Researcher: How does a nanobody grip a site where exposed hydrophobic side chains lie among charged residues and polar loop backbone? The target is the molybdopterin synthase sulfur carrier subunit from the Terrabacteria group.

Target sequence: MTNVKVIFFGQLRTFTGTRERTISLEDSADLSHLISRLNEEYDNFEAQINSIKGLRILVNGREYELTGGLNTPLYEGDTVVFLPPVFGG

Starting nanobody: QVQLQESGGGLVQPGGSLRLSCAASGSISLIILEGWYRQDPGKGRELVALILSSGFPDYAGSVKGRFTISRDNAKNTVYLEMSSLKPEDTAVYYCNALAILKDGDLPDFWGQGTQVTVSS

Structure prediction before any mutation:
Amino acid sequence: MTNVKVIFFGQLRTFTGTRERTISLEDSADLSHLISRLNEEYDNFEAQINSIKGLRILVNGREYELTGGLNTPLYEGDTVVFLPPVFGG
Amino acid sequence: QVQLQESGGGLVQPGGSLRLSCAASGSISLIILEGWYRQDPGKGRELVALILSSGFPDYAGSVKGRFTISRDNAKNTVYLEMSSLKPEDTAVYYCNALAILKDGDLPDFWGQGTQVTVSS
Repeated sequence: MTNVKVIFFGQLRTFTGTRERTISLEDSADLSHLISRLNEEYDNFEAQINSIKGLRILVNGREYELTGGLNTPLYEGDTVVFLPPVFGG
Repeated sequence: QVQLQESGGGLVQPGGSLRLSCAASGSISLIILEGWYRQDPGKGRELVALILSSGFPDYAGSVKGRFTISRDNAKNTVYLEMSSLKPEDTAVYYCNALAILKDGDLPDFWGQGTQVTVSS
């Protein structure tokens, strides 16, 4: 089992009702597996994140496009942040 | 364990400039992102600007084009350069950091706040 900490910002914090969660994944899981697991826990989670224009996903502080996209491998103790954009005043 | 210290606030006339600093000290494993929030009396804290560990910044619409956030990784210090200041920018400004500790804790690290007053 691989334990990953997930941090929610903005509207995702409201949607999930929490700042953070620890999620247990199978070994060798990637970011897509984490999103699927979150979608099981929070109804329509995947649709929610897909609807947020400009959403950033950070894996240990790096944007996921730079770490392998949805295939970014996840390891024990990793932190994944779902960060909607700040703008909109 | 981790301390954030803001400085650089003060009284300035409309159109003026200030630079806020946020120095981090203590045992820091990894900072994921840092932000500046501001708060009017009796209201909640509003996110003003954030900066990712990569250096990528993002801004609230009300300050975009006037404020610049930056980080000096060697000093563990984040700056908010504020220009073209308006009376509505008057607030207590707080630095916040999202940091990963080795044990997985993600405490909210907040500074004590620094007052910015824009008044004619």

Modeller: All structures and binding effects here are computed, not measured. Numbering is sequential along each chain, not by an antibody scheme. Each candidate is compared with the reference, the best design so far.

Researcher: What do D103S and D105P in CDR3 do?

Modeller: They are predicted to improve binding and are kept. The starting design has no reliable placement; now Ser103 and Pro105 graze target Lys5, and Pro105 also target Glu20. Less negative charge or a stiffer loop may contribute.

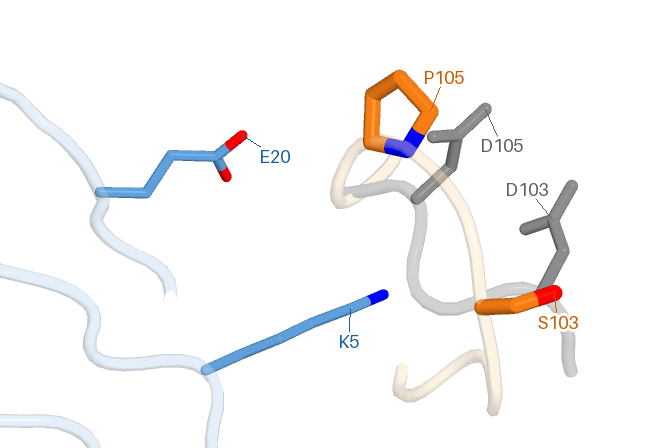
D103S and D105P near target Lys5 and Glu20, with old side chains gray, new ones orange and target residues blue. Dashes in these pictures mark polar contacts in a single prediction; the text follows the consensus of the predictions, so the two can differ.

Researcher: And L33I in CDR1 with L52I in CDR2?

Modeller: Computed binding goes up, so both stay. Ile33 retains target Phe9 and adds target Leu58. Ile52 rests against target Leu58 and Glu63, which leucine only brushed, and binder Ser53 gains a hydrogen bond to target Gly61's backbone. Branching nearer the backbone may fit this surface better.

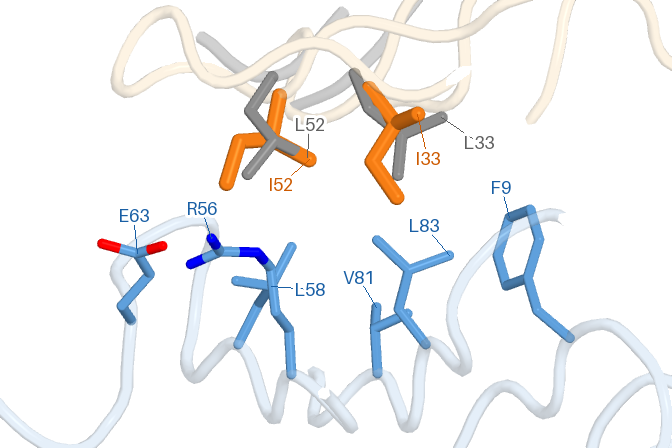
L33I and L52I near target Phe9, Leu58 and Glu63.

Researcher: What about S29R in CDR1 with L98N in CDR3?

Modeller: The pair is expected to hurt and is dropped. Unlike serine, Arg29 hydrogen-bonds to the target's Thr79 and Gly77 backbone, while Asn98 meets target Phe9 as leucine did. But the binder shifts, trading contacts with target Leu83, Pro85 and Val86 for others at target Phe87 and Glu63, perhaps a poor exchange.

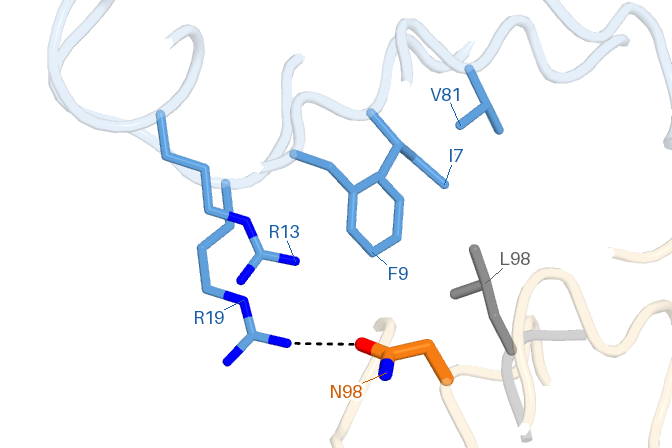
L98N near target Ile7, Phe9 and Val81.

Researcher: And S29R and L98N with P57A in CDR2?

Modeller: This candidate is predicted to bind more tightly and becomes the reference. Arg29 bonds to target Thr79, and Asn98 stays on target Phe9. The pose shifts, shedding some contacts but moving binder Ile32 from target Gly61 onto the target's hydrophobic Phe9 and Val81. Only P57A separates this from the previous candidate, yet neither residue there makes a lasting contact, so it presumably acts through loop shape.

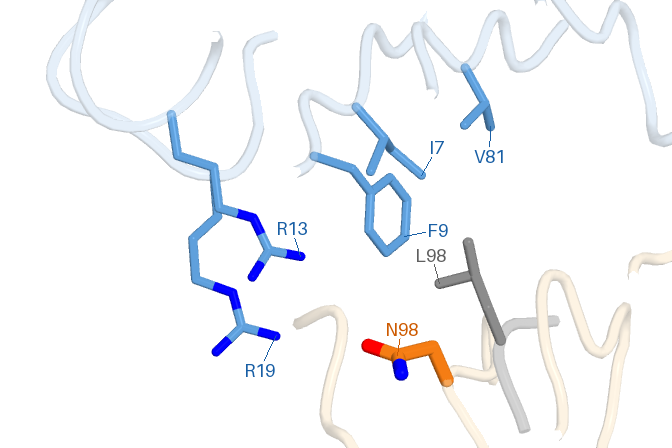
L98N with target Phe9, Arg13 and Arg19.

Researcher: What follows from L30Q in CDR1 and P107Y in CDR3?

Modeller: Computed binding is about level, and the reference stands. Gln30 only skims target Asn60 and Gly61, where leucine was seated. Tyr107 loses proline's faint touch on target Arg19, and binder Arg29 loses its hydrogen bond. The contacts don't explain why this costs so little.

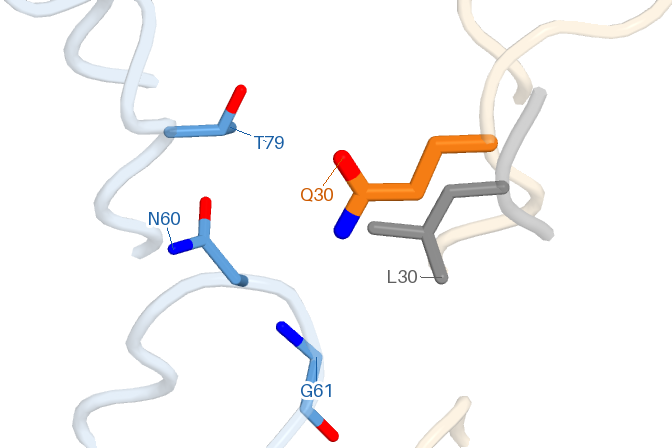
L30Q near target Asn60, Gly61 and Thr79.

Researcher: How about L30F and I33V in CDR1?

Modeller: They are predicted to impair binding. Phe30 grazes target Gly61 and Thr79 without leucine's packing, Val33 leaves target Phe9 and Leu83, and binder Arg29's bond goes. The ring may fit poorly, or valine may be too short.

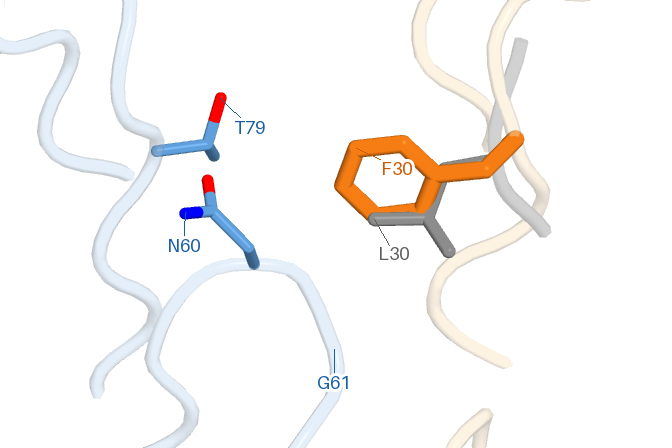
L30F near target Asn60, Gly61 and Thr79.

Researcher: And I33P with L50I in CDR2?

Modeller: Computed binding drops sharply. In the reference, Ile33 lies against target Phe9 and Leu83, and Leu50 against target Val86 and Phe87; the candidate cannot be placed reliably. Proline might distort CDR1, but neither change is isolated.

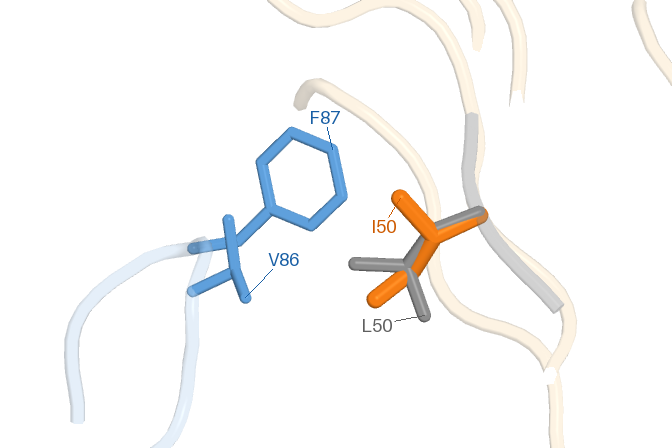
L50I, overlaid on the reference pose, near target Val86 and Phe87.

Researcher: What does P107A do alone?

Modeller: It is expected to help greatly and is carried forward. Proline only brushed target Arg19, and alanine has no stable contact. Its neighbour Leu106, however, now settles against target Arg19 and hydrogen-bonds through its own backbone to target Glu20. Removing proline's ring probably lets CDR3 adjust.

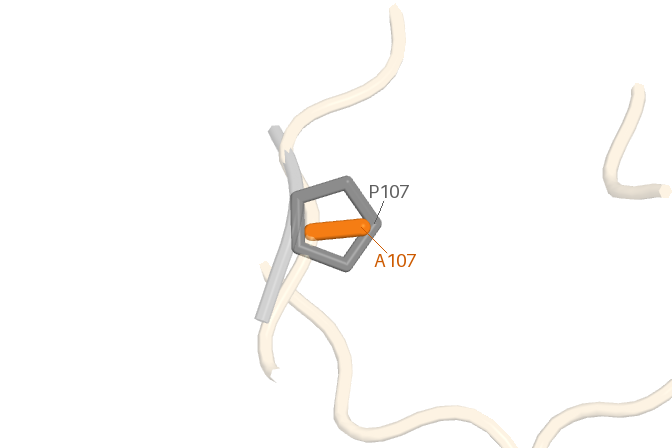
P107A in the binder.

Researcher: What of L30Q, I52L and P105R, one in each CDR?

Modeller: That candidate is predicted to bind much more weakly. Gln30 loosens from target Asn60 and Gly61, while Leu52 retains target Leu58 and Leu83. Arg105 loses proline's light touch on target Glu20 rather than forming a salt bridge, and binder Leu106's backbone bond disappears. Since L30Q was tolerated in another combination, a disturbed CDR3 is a plausible cause.

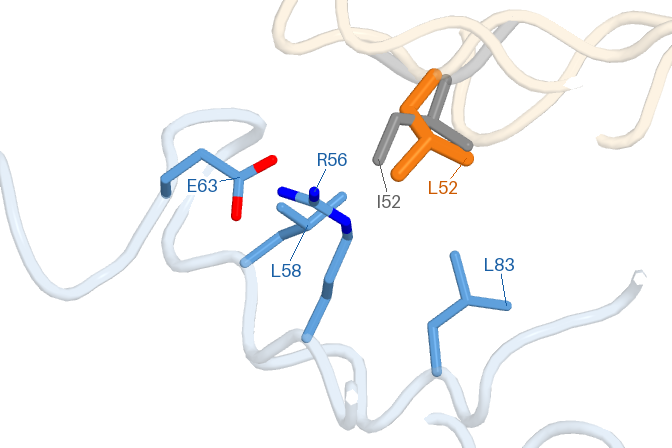
I52L near target Leu58 and Leu83.

Researcher: And R29H, Y59F and L106N, again across the three CDRs?

Modeller: They are expected to hurt badly. His29 loses the bond to target Thr79, and position 59 remains peripheral. Asn106 gives up leucine's hold on target Ile7, Arg19 and Glu20 for bonds to target Lys5 and Thr79. The pose shifts, and binder Ile32 leaves its hydrophobic patch. The new polar contacts apparently cannot repay these losses.

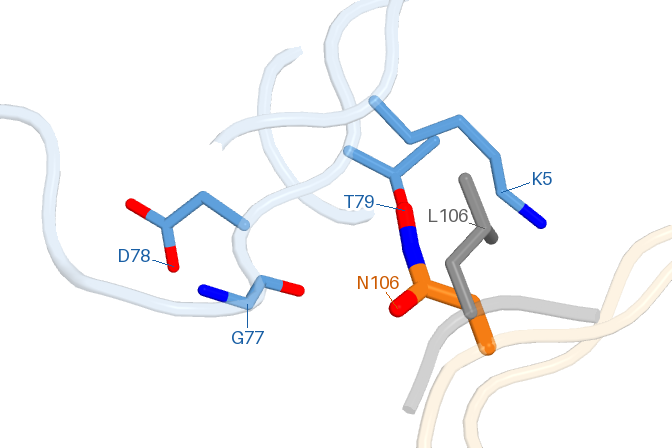
L106N near target Lys5 and Thr79, with the old binder overlaid on the new pose.

Researcher: What if R29S and A57P restore the starting residues?

Modeller: Computed binding goes down steeply. Ser29 lacks arginine's bond to target Thr79. Position 57 still makes no lasting contact, but binder Ile52 comes off target Leu58, consistent with proline reshaping CDR2.

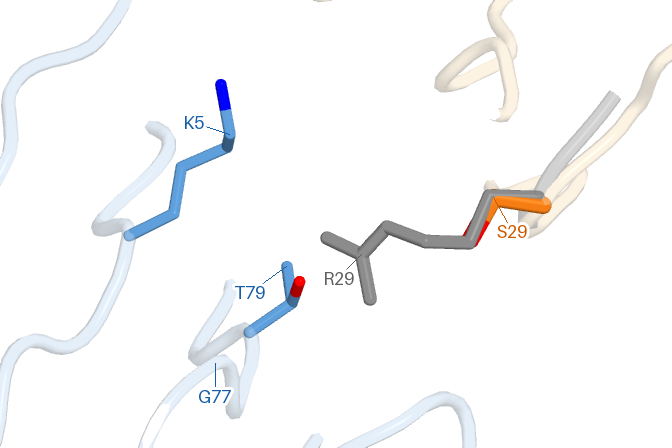
R29S near target Lys5, Gly77 and Thr79.

Researcher: How do S53D and S54N in CDR2 fare?

Modeller: They are predicted to impair binding severely, leaving no dependable pose. Both serines hydrogen-bond to target Gly61's backbone, and Ser54 also to target Glu63. Larger residues may not fit, and aspartate could repel that glutamate.

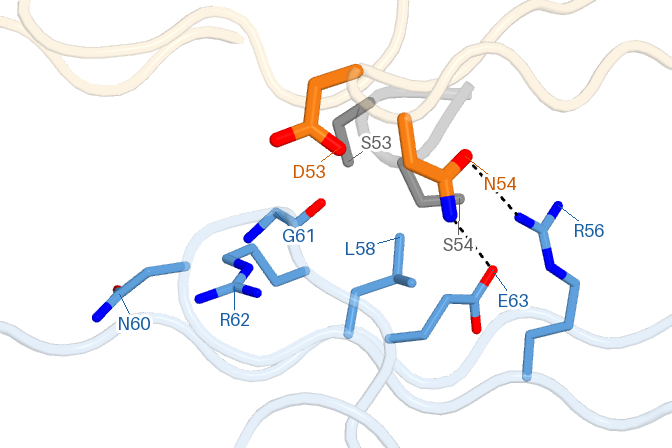
S53D and S54N near target Gly61 and Glu63.

Researcher: And R29T with S53L?

Modeller: Much weaker binding is predicted. Thr29 no longer reaches target Thr79. Leu53 still touches target Gly61 but lacks serine's hydroxyl and its hydrogen bond. The binder shifts, and Leu30 leaves target Asn60 and Gly61; extra packing by binder Ile33 seems not to compensate.

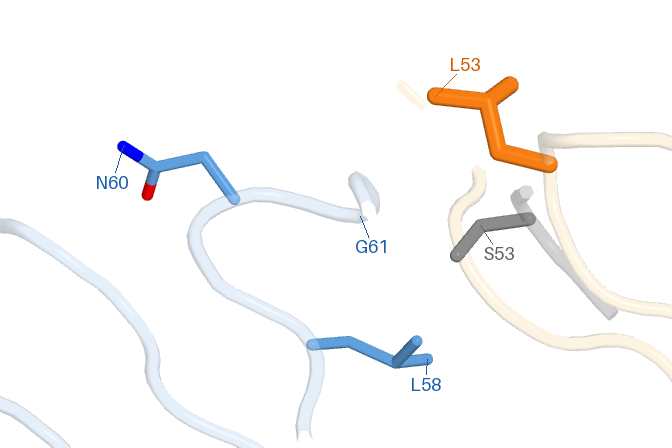
S53L near target Leu58, Asn60 and Gly61.

Researcher: What about S54E alone?

Modeller: Computed binding falls a long way. Glu54 forms a salt bridge with target Arg62 but forfeits serine's bonds to target Gly61 and Glu63. Binder Leu30 and Leu106 lose contacts too. A small residue's close fit appears to matter more here than a charge pair.

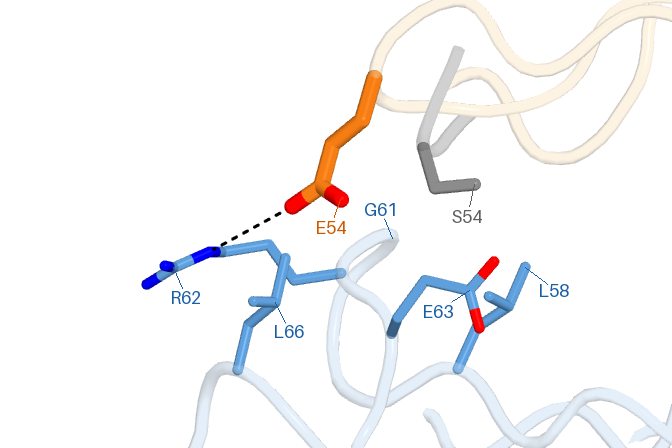
S54E near target Gly61, Arg62 and Glu63.

Researcher: And S54W, D58F and Y59N, all in CDR2?

Modeller: Together they are expected to hurt greatly, and no reliable placement emerges. In the reference, Ser54 bonds to target Gly61 and Glu63, while Asp58 lies against target Phe87 and Tyr59 grazes it. Tryptophan may crowd the target loop, though any of the three could contribute.

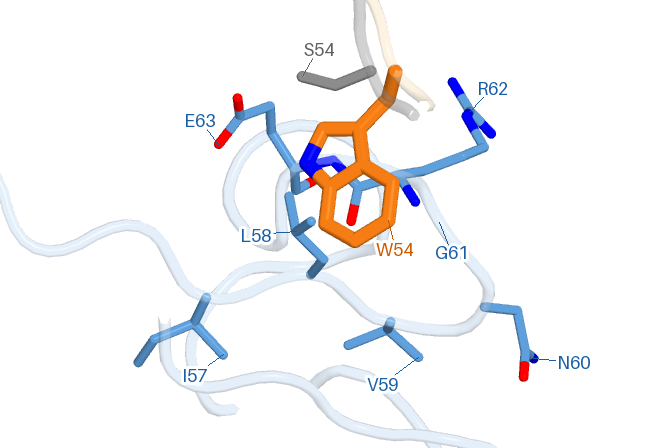
S54W, overlaid on the reference pose, near target Gly61 and Glu63.

Researcher: What happens with L50I and S53D, plus I100D in CDR3?

Modeller: The candidate is predicted to bind far more weakly, with its position unresolved. Leu50 had covered target Val86 and Phe87, Ser53 bonded to target Gly61, and Ile100 met target Ile7 and Thr79. Burying a charge in isoleucine's place is probably costly, but the other two changes also appear in earlier candidates that could not be placed.

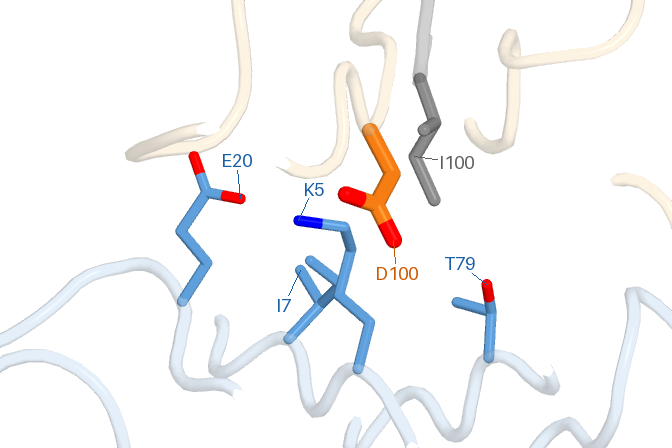
I100D, overlaid on the reference pose, near target Ile7 and Thr79.

Researcher: Which design comes out best?

Modeller: The one carrying S29R, L33I, L52I, P57A, L98N, D103S, D105P and P107A. It is predicted to bind far more tightly than the start, with a confidently modelled interface.

Final sequence: QVQLQESGGGLVQPGGSLRLSCAASGSIRLIIIEGWYRQDPGKGRELVALIISSGFADYAGSVKGRFTISRDNAKNTVYLEMSSLKPEDTAVYYCNANAILKSGPLADFWGQGTQVTVSS

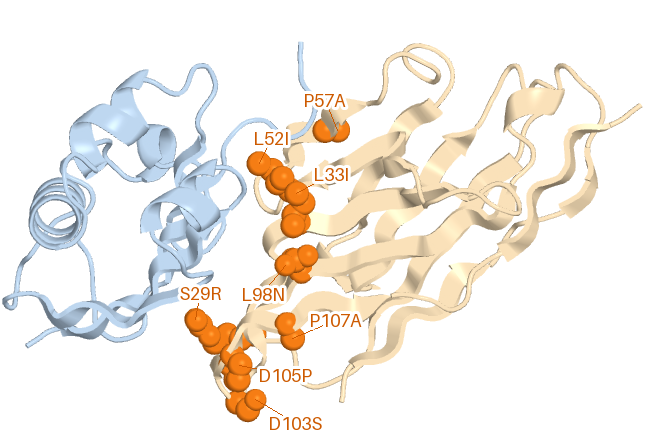
The final complex, with the target pale blue, the binder pale orange and side chains that differ from the start as orange spheres.

Researcher: So what does this target want from a binder?

Modeller: The predictions favor aliphatic side chains over its strands: binder Ile32 and Ile33 on target Phe9, Ile52 on target Leu58 and Leu83, and Ile100 and Leu106 on target Ile7. Binder Leu47 and Leu50 cover target Phe87 in a loop.

Around that packing they favor hydrogen bonds: small serines at binder positions 53 and 54 against target Gly61, a long donor at 29 for target Thr79, and binder Leu106's backbone to target Glu20. Alanine is preferred to proline at binder positions 57 and 107, probably for loop shape.

They disfavor glutamate at binder position 54. Less certainly, because the changes came in groups, they also disfavor other large or acidic replacements for the two serines, valine or proline at 33, and polar replacements for Ile100 or Leu106.